Researcher: The target is the DNA topology modulation protein FlaR from Virgibacillus necropolis, or possibly one domain of it: MKPKKIHIIGSVGSGKTTFARRLSKKMNIAHYELDNVVWNRRENEDVHDVKRSSQERDEYFFKIVNVDAWIVEGVHSVDWVIKSFERADVIIFLDINYFIRIYRIIRRFLLQKLGREKVNYVPSFKIFWKMFKWNRLFEKEKSEILKKIYTYNSNLVILSDNKAVENYIEGIRWQ

The starting binder is a nanobody, numbered sequentially rather than by an antibody scheme: EVQLVESGGGLVQAGGSLRLSCVASGIIIEYYNIAWYRQPPGNERDWVATIVLGEELYADSVKGRFTVSRDNAKNTLYLQMNSLEPEDTATYYCWDPFHIIWGQGTLVTVSS

In silico complex, binder last:
Amino acid sequence: MKPKKIHIIGSVGSGKTTFARRLSKKMNIAHYELDNVVWNRRENEDVHDVKRSSQERDEYFFKIVNVDAWIVEGVHSVDWVIKSFERADVIIFLDINYFIRIYRIIRRFLLQKLGREKVNYVPSFKIFWKMFKWNRLFEKEKSEILKKIYTYNSNLVILSDNKAVENYIEGIRWQ
Amino acid sequence: EVQLVESGGGLVQAGGSLRLSCVASGIIIEYYNIAWYRQPPGNERDWVATIVLGEELYADSVKGRFTVSRDNAKNTLYLQMNSLEPEDTATYYCWDPFHIIWGQGTLVTVSS
């Protein structure tokens, strides 16, 4: 079976957008970020993005997934994305080790803080702790997300590190 | 080269039991979510069961009757089928969604 309808799920910082972009280019299939389905980002760089109403969001999403080829990516597993689970040829779950991700975030934060302290400004610990909390929350919800996916679609691929991601892209028969 | 080889199929009377095996080569089965599927005569392949991230998941039609398990030392996925019914008659397959590869299948026939 050749996948043409692909749903990519991953936590913040999992690389899901880069992965989606690479698949989109390789397969010549349009990709869509679910955040852009939730938020209208089209017109005002100087104004905060406008959240779509539930009706507008659902109508826009339906247009995306109601065709024969698409790639969507996001962290969302809420009810309005279920249509994508049902229609996908494959669901790809990016289960990147969160300790590796947290370590990279911590290392980058510390290097920035050391350099920024030398240049006399202080990075925000509040944003740092939010990243940690969101990664813990994703780990707690992972099992429920997987059970929800299998309710609608059993064709699931789990990619747990960058090597698995590279091997998947290079080894896949998309035809 | 990745290969999946199913075995253990056969003829069994309704109410009986059967244990299927899926032996993997070319991969370490523990690192992949290899799934059981079945294809009833004249129908498409349907998902049956899988182990994903340590959890056993089942199709509604087989919950409580079938049990999936894995022996990592033997690189083998198992499907224990109990309380078999004629509607369970199918060719049973292993599926590796990562490598996009099917086993050859093993036929299970449940007589009434």
């Amino acid at each position: 079976m050749k996948p043409k309808k692909i749903h990519i799920i991953g936590s913040v910082g999992s690389g899901k957008t880069t992965f989606a972009r690479r698949l989109s280019k390789k397969m010549n299939i349009a990709h869509y970020e679910l955040d852009n389905v939730v938020w209208n980002r089209r017109e005002n760089e100087d104004v905060h993005d406008v959240k779509r109403s539930s009706q507008e969001r659902d109508e826009y999403f339906f247009k995306i997934v109601n065709v024969d080829a698409w790639i969507v990516e996001g962290v969302h597993s809420v009810d309005w994305v279920i249509k994508s689970f049902e229609r996908a040829d494959v669901i790809i779950f990016l289960d990147i080790n969160y300790f590796i991700r947290i370590y990279r975030i911590i290392r980058r934060f510390l290097l920035q803080k050391l350099g920024r302290e030398k240049v006399n400004y202080v990075p925000s610990f509040k944003i740092f702790w939010k990243m940690f909390k969101w990664n813990r929350l994703f780990e707690k919800e992972k099992s429920e997300i997987l059970k929800k996916i299998y309710t609608y679609n059993s064709n699931l691929v789990i990619l747990s590190d960058n090597k698995a991601v590279e091997n998947y892209i290079e080894g896949i028969r998309w035809q | 080269e990745v290969q999946l080889v199913e075995s253990g199929g056969g003829l069994v009377q309704a109410g009986g039991s059967l244990r299927l095996s899926c032996v993997a080569s070319g991969i370490i089965i523990e690192y992949y979510n290899i799934a059981w599927y079945r294809q009833p005569p004249g129908n498409e392949r349907d998902w049956v069961a899988t182990i994903v991230l340590g959890e056993e998941l089942y199709a509604d039609s087989v919950k409580g009757r079938f049990t999936v398990s894995r022996d990592n030392a033997k690189n083998t996925l198992y499907l224990q089928m109990n309380s078999l019914e004629p509607e369970d008659t199918a060719t049973y397959y292993c599926w590796d969604p990562f490598h996009i590869i099917w086993g050859q299948g093993t036929l299970v026939t449940v007589s009434s």

Where does it sit?

Modeller: Its CDR2 lies against a target helix running through Lys142 to Tyr150. CDR1 and CDR3 meet the target strand from Leu156 to Leu159, and CDR3 also reaches a helix bearing Asn167 and Tyr168. The framework touches Tyr150 and loop residue Ser154 on the target. Every structure and outcome here is a computed prediction, not a laboratory measurement. Each design is compared with the template, meaning the best design so far.

Researcher: Binder Asn33, in CDR1, hydrogen-bonds to the target's Tyr150 and the backbone of its Leu156. What is the expected outcome of N33L?

Modeller: Binding is likely to be greatly impaired, and no reliable pose emerges. Leucine is about the same size, but its side chain cannot form either hydrogen bond, which probably explains the loss.

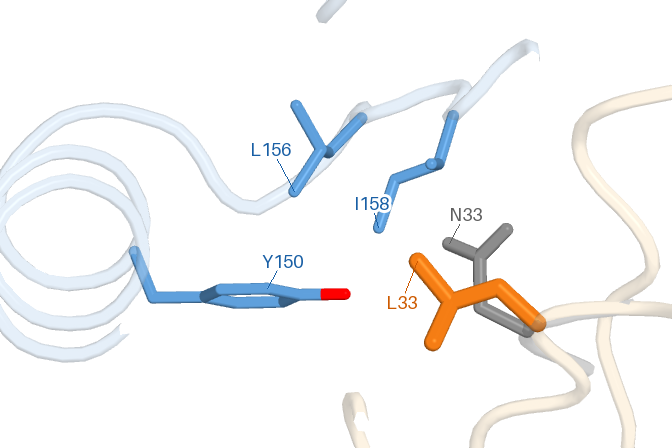
N33L beside target Tyr150, Leu156 and Ile158, with the old side chain gray, the new one orange and target residues blue. The close-ups each come from a single predicted structure, whose polar contacts are dashed; only those that persist from model to model count as bonds in the text.

Researcher: Binder Thr50, in CDR2, rests against target Tyr150. Might T50F be expected to bind more poorly?

Modeller: Yes, far poorer binding is expected, with no trustworthy placement. Binder Trp47, Val52 and Leu57 already surround that tyrosine, so there may be no room for another ring.

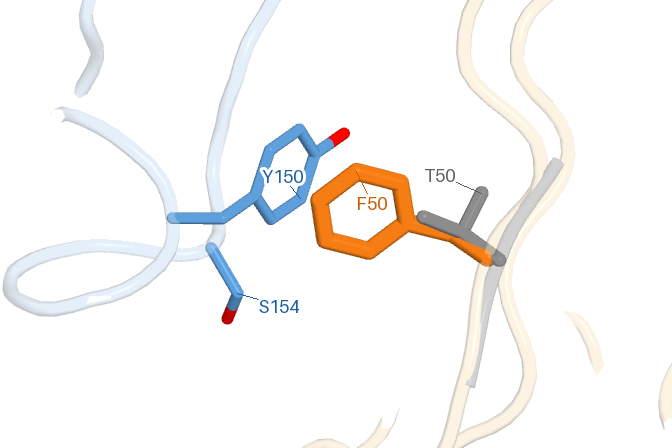
T50F laid onto the template's pose, with target Tyr150 and Ser154.

Researcher: Back at binder Asn33, with its bonds to target Tyr150 and Leu156, does N33I make a better or a worse binder?

Modeller: A much worse one, by prediction, and its position on the target is uncertain. Two differently shaped hydrocarbon side chains fare alike, suggesting that the missing amide is what matters.

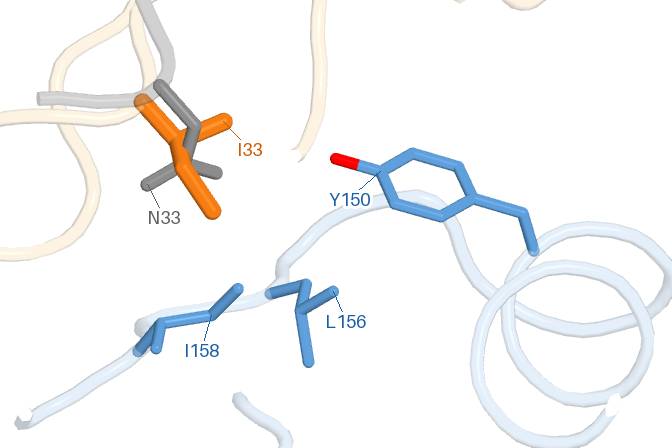
N33I with target Tyr150, Leu156 and Ile158.

Researcher: Binder Leu53, in CDR2, touches target Lys142, Leu146 and Ile158. L53Q: good idea or bad for binding?

Modeller: Bad, as modelled: affinity drops steeply and no dependable complex forms. Glutamine probably brings a polar group into a largely greasy patch, giving up water without finding good replacement partners.

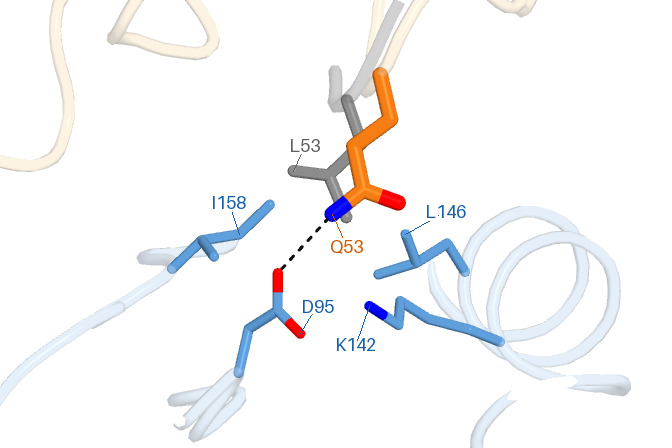
L53Q with target Asp95, Lys142, Leu146 and Ile158.

Researcher: Binder Glu55, also in CDR2, hydrogen-bonds to target Ser143 and forms a salt bridge with Lys147. Tighter or looser after E55L?

Modeller: Tighter, the prediction says, so this becomes the template. Leu55 lies against target Ser143 and Leu146, while binder Leu53 loses touch with target Lys142. Salt bridges near the surface often earn little because water competes for both charges, and covering the helix with a nonpolar side chain plausibly earns more.

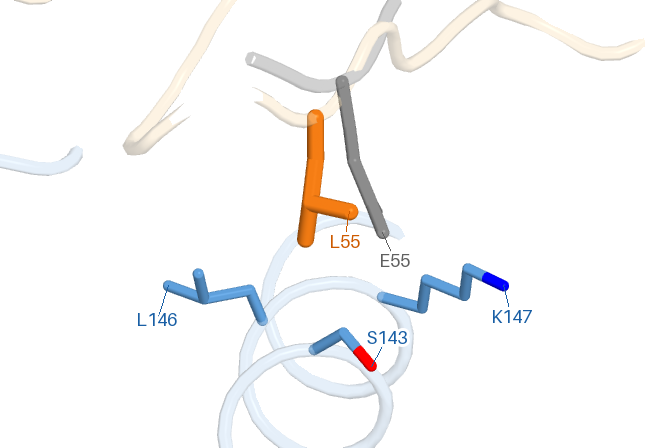
E55L with target Ser143, Leu146 and Lys147.

Researcher: Binder Leu53 now contacts target Asp95, Leu146 and Ile158, and Pro97, in CDR3, lies on target Leu156 and Val157. True or false: with L53F and P97M, it binds less well than the template.

Modeller: True, it is predicted to bind far less well, without a convincing pose. Phenylalanine may crowd its patch, or losing proline may loosen CDR3; this design cannot separate the two.

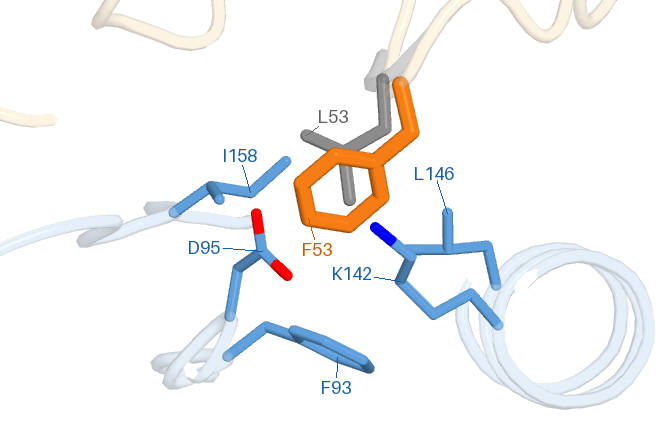
L53F with target Phe93, Asp95, Lys142, Leu146 and Ile158.

Researcher: In CDR3, binder Trp95 hydrogen-bonds to target Asn155, and Pro97 meets target Leu156 and Val157. What is expected of W95F with P97F?

Modeller: Likely severe impairment, with no reliable arrangement of the pair. Phenylalanine lacks tryptophan's hydrogen-bond donor and is bulkier than proline, without its backbone restraint. Either edit could be responsible.

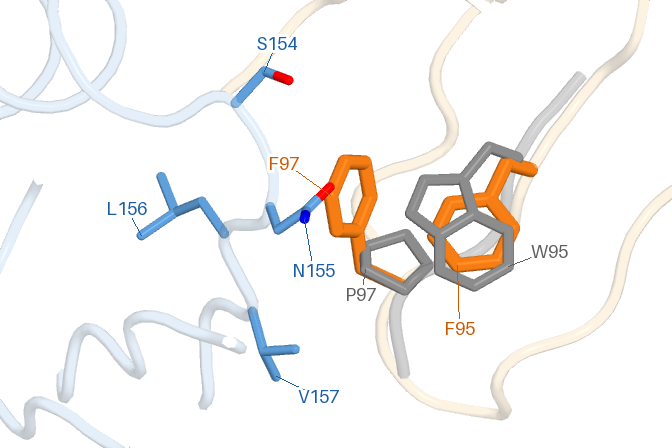
W95F and P97F with target Ser154, Asn155, Leu156 and Val157.

Researcher: Binder Ile100, in CDR3, has no consistent target contact. Might I100F bind more poorly?

Modeller: Yes, poorer binding is expected, although the ring reaches target Pro3 and Gln175. Both lie near the ends of the chain, which are often mobile and may offer little support. The contacts alone don't explain the decline.

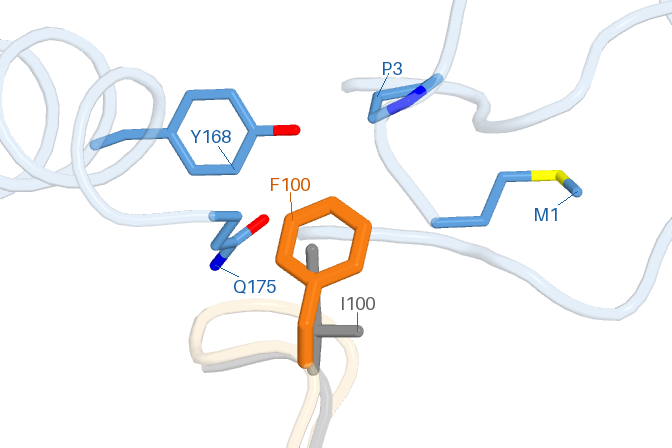
I100F with target Met1, Pro3, Tyr168 and Gln175.

Researcher: Binder Phe98, in CDR3, nestles against target Val157, Leu159, Asn167 and Tyr168. Does F98W make a better or a worse binder?

Modeller: A worse one, as computed. Tryptophan keeps the other contacts but loses target Asn167. Elsewhere, binder Tyr37 trades its hydrogen bond to target Ser154 for simple contact, Trp47 shifts from target Ser154 toward Lys147, Val52 leaves target Tyr150, and Leu57 gains target Leu146. The larger ring may be nudging the whole nanobody.

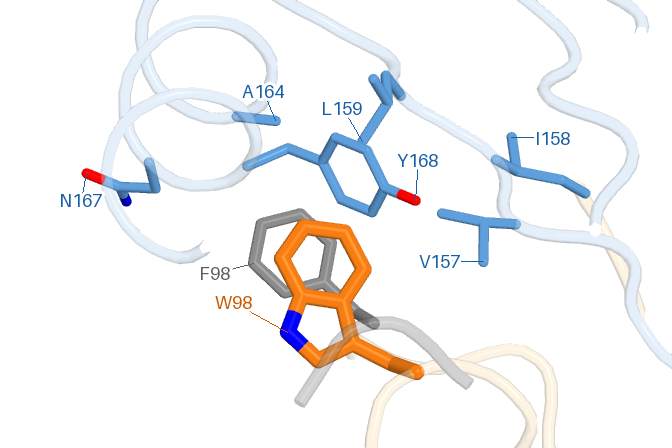
F98W with target Val157, Ile158, Leu159, Ala164, Asn167 and Tyr168.

Researcher: Binder Leu55 covers target Ser143 and Leu146. Is L55A a good or a bad idea?

Modeller: Bad; predicted binding falls sharply. Alanine only grazes target Ser143, and the shifts seen with F98W recur, including the lost hydrogen bond to target Ser154. So leucine's advantage over glutamate probably involves its nonpolar bulk, beyond merely removing a charge.

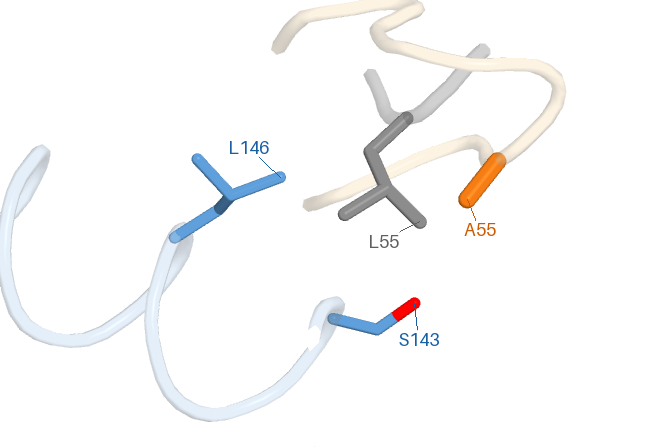
L55A with target Ser143 and Leu146.

Researcher: Binder Tyr31, in CDR1, makes no lasting contact with the target. Tighter or looser after Y31K?

Modeller: Tighter, by prediction, and Lys31 joins Leu55 in the template. Lysine makes no lasting contact either, so the contacts don't account for this. An effect on loop shape or longer-range electrostatics is possible.

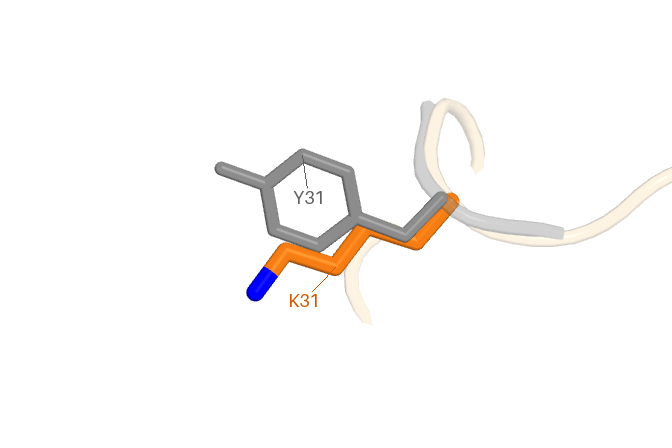
Y31K, with no target residue close enough to draw.

Researcher: In this template, binder Ile100 touches target Gln175. True or false: I100F now binds less well than the template.

Modeller: True, weaker binding is predicted again. The ring contacts target Pro3 in place of Gln175. The same result on two templates suggests that phenylalanine suits this edge less well than isoleucine.

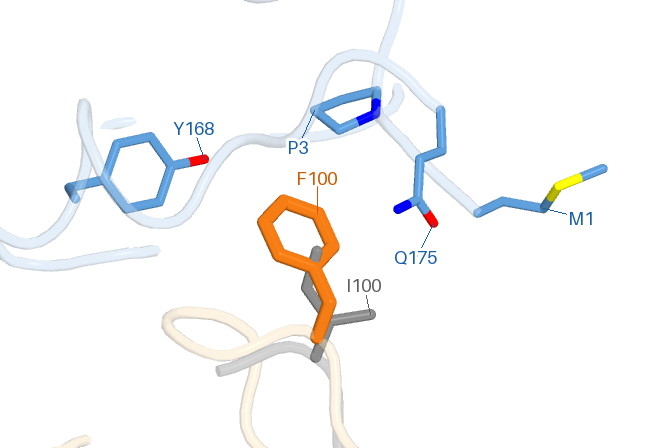
I100F with target Met1, Pro3, Tyr168 and Gln175.

Researcher: Binder Gly54, in CDR2, has no regular partner on the target. What is the expected outcome of G54D?

Modeller: Likely comparable to the template, which stays as it is. Aspartate finds no partner either, though binder Leu53 regains target Lys142. The new side chain presumably faces solvent, where its charge is tolerated.

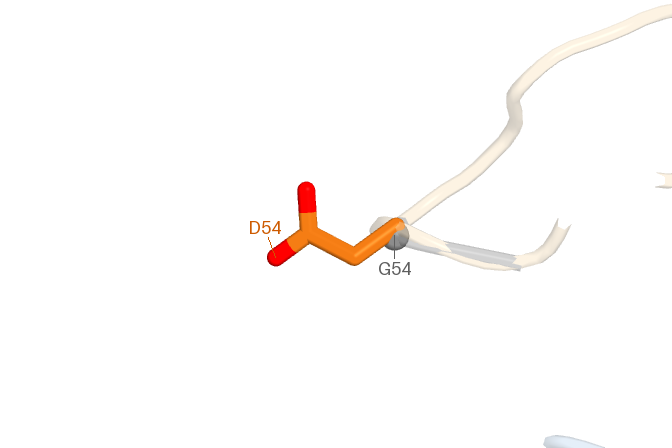
G54D, with no target residue near enough to show.

Researcher: Binder Pro97 sits on target Leu156 and Val157. Might P97M by itself bind more poorly?

Modeller: Yes, much poorer binding is expected. Methionine keeps both contacts and adds target Val90 and Asn155, and binder Leu53 picks up target Lys142, but binder Trp95 loses its hydrogen bond to target Asn155. Proline's compact, rigid ring may hold CDR3 in a shape that extra contacts cannot replace. Its loss could also explain both earlier paired designs, leaving L53F and W95F unjudged.

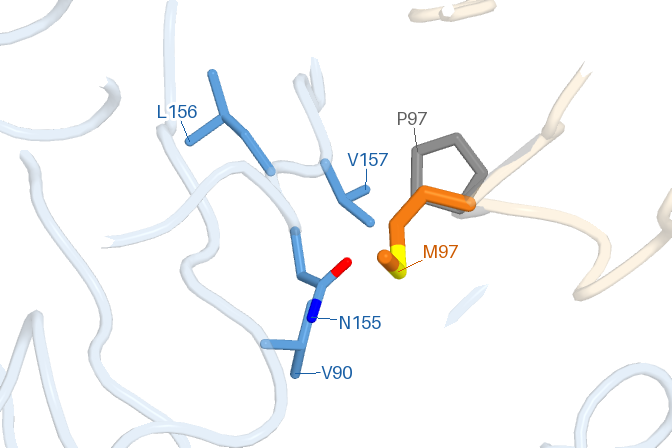
P97M with target Val90, Asn155, Leu156 and Val157.

Researcher: Binder Leu53 touches target Asp95, Leu146 and Ile158, while Glu56, also in CDR2, has no steady partner. Do L53I and E56A make a better or a worse binder?

Modeller: A better one, as modelled, and both enter the template. Ile53 keeps those contacts and adds target Phe93 and Lys142; Ala56 has no steady partner. Binder Ile100 gains target Arg173, while binder Val52, Trp95 and Pro97 let go of target Tyr150, Asn155 and Leu156, respectively. Isoleucine's branching may fit the patch better, but removing glutamate's charge could also contribute, and neither edit appears alone.

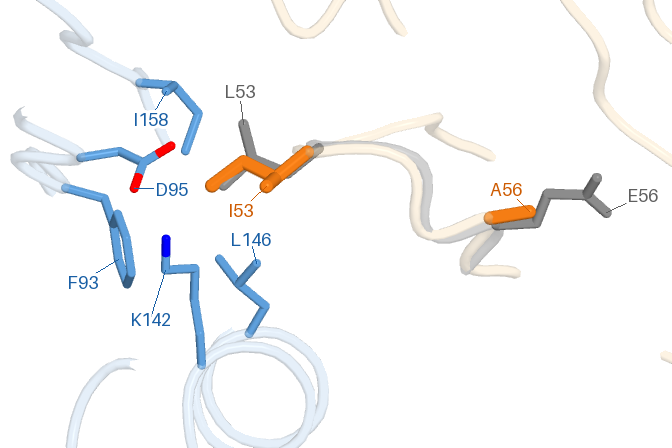
L53I and E56A with target Phe93, Asp95, Lys142, Leu146 and Ile158.

Researcher: Binder Asn33 now hydrogen-bonds to target Tyr150 and the backbones of Leu156 and Ile158, also packing against the latter. Leu57, in CDR2, spans target Leu146, Lys147 and Tyr150. N33I with L57N: good idea or bad?

Modeller: Bad; computed binding drops heavily and the pose is unreliable. N33I alone does similar damage on the starting design, so it may suffice here. Asn57 would offer the helix less nonpolar surface, but its share is unknown.

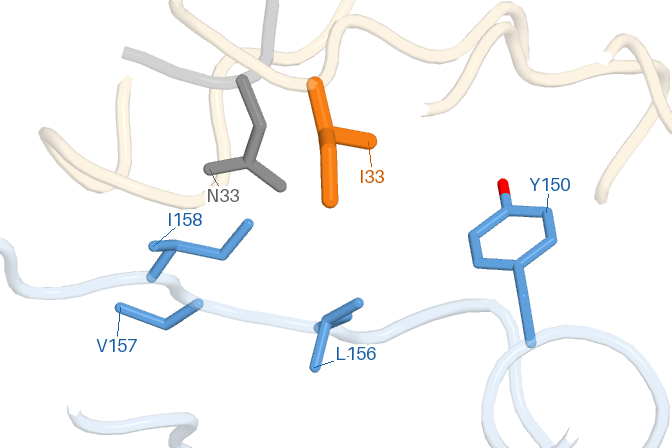
N33I with target Tyr150, Leu156, Val157 and Ile158.

Researcher: Binder Ile53 contacts target Phe93, Asp95, Lys142, Leu146 and Ile158, and His99, in CDR3, just brushes target Ile172. Tighter or looser after I53R and H99W?

Modeller: Much looser, by prediction. Arg53 forms a salt bridge with target Asp95 and a hydrogen bond to Ser160, keeping Leu146 and Ile158 but losing Phe93 and Lys142. Trp99 only skims target Asn167. Binder Pro97 regains target Leu156, and Ile100 loses target Arg173. A charge in this greasy patch may cost more than the new bonds return, which would fit L53Q, though H99W could also be responsible.

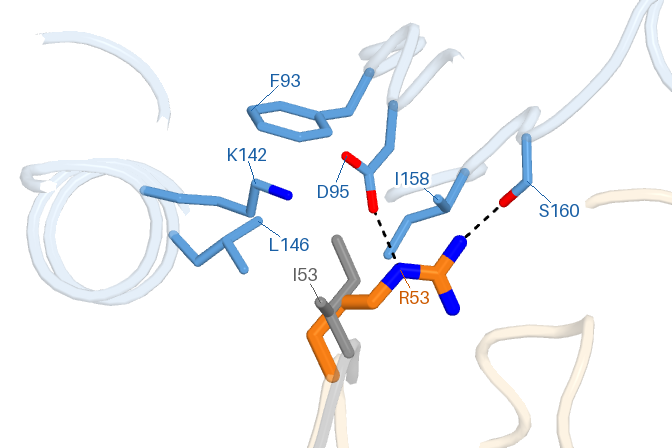
I53R with target Phe93, Asp95, Lys142, Leu146, Ile158 and Ser160.

Researcher: Binder Lys31 still has no stable target contact. True or false: with K31N, it binds less well than the template.

Modeller: True, it is expected to bind less well. Asn31 has no stable contact either; binder Pro97 regains target Leu156, and Ile100 loses target Arg173. Lysine outperforms both tyrosine and asparagine, perhaps through distant attraction to target Asp161, but no contact establishes that.

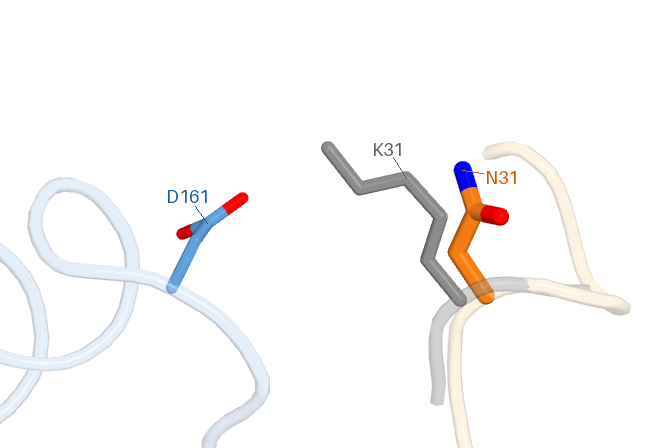
K31N with target Asp161.

Researcher: Which design is best overall?

Modeller: The one carrying Y31K, L53I, E55L and E56A. It is predicted to bind far better than the start, with a confidently modelled interface: EVQLVESGGGLVQAGGSLRLSCVASGIIIEKYNIAWYRQPPGNERDWVATIVIGLALYADSVKGRFTVSRDNAKNTLYLQMNSLEPEDTATYYCWDPFHIIWGQGTLVTVSS

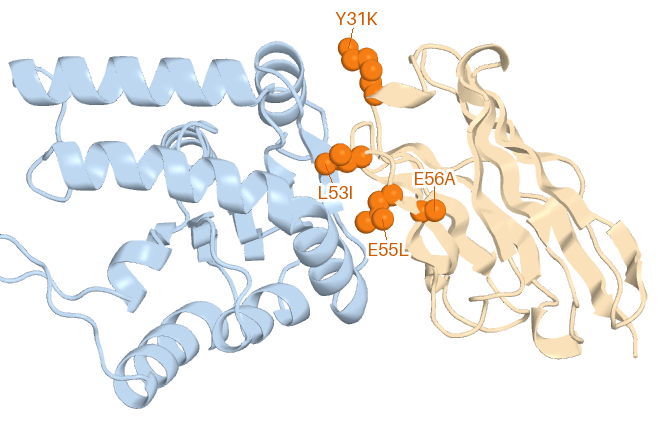
The whole final complex, with the target pale blue, the binder pale orange and side chains that differ from the start as orange spheres.

Researcher: What does this target want from a binder?

Modeller: The predictions favor a polar anchor surrounded by closely fitted nonpolar side chains. The anchor is binder Asn33, bonding to target Tyr150 and the strand backbone. Binder Thr50 and Trp47 flank that tyrosine, while Tyr37 hydrogen-bonds to target Ser154.

In CDR2, they favor medium-sized aliphatic residues: binder Ile53 in the patch around target Leu146 and Ile158, and Leu55 and Leu57 along the helix. In CDR3, they favor rigid Pro97 against target Val157, Phe98 against target Leu159 and Tyr168, and isoleucine at 100. Away from direct contact, lysine is preferred at binder position 31, position 54 tolerates aspartate, and the contribution of Ala56 remains unresolved.

They argue against hydrocarbon side chains at binder position 33, polar ones at 53, shrinking Leu55, replacing Pro97, and larger aromatic residues at 50, 98 or 100. Extra contacts or a salt bridge do not by themselves mean better predicted binding.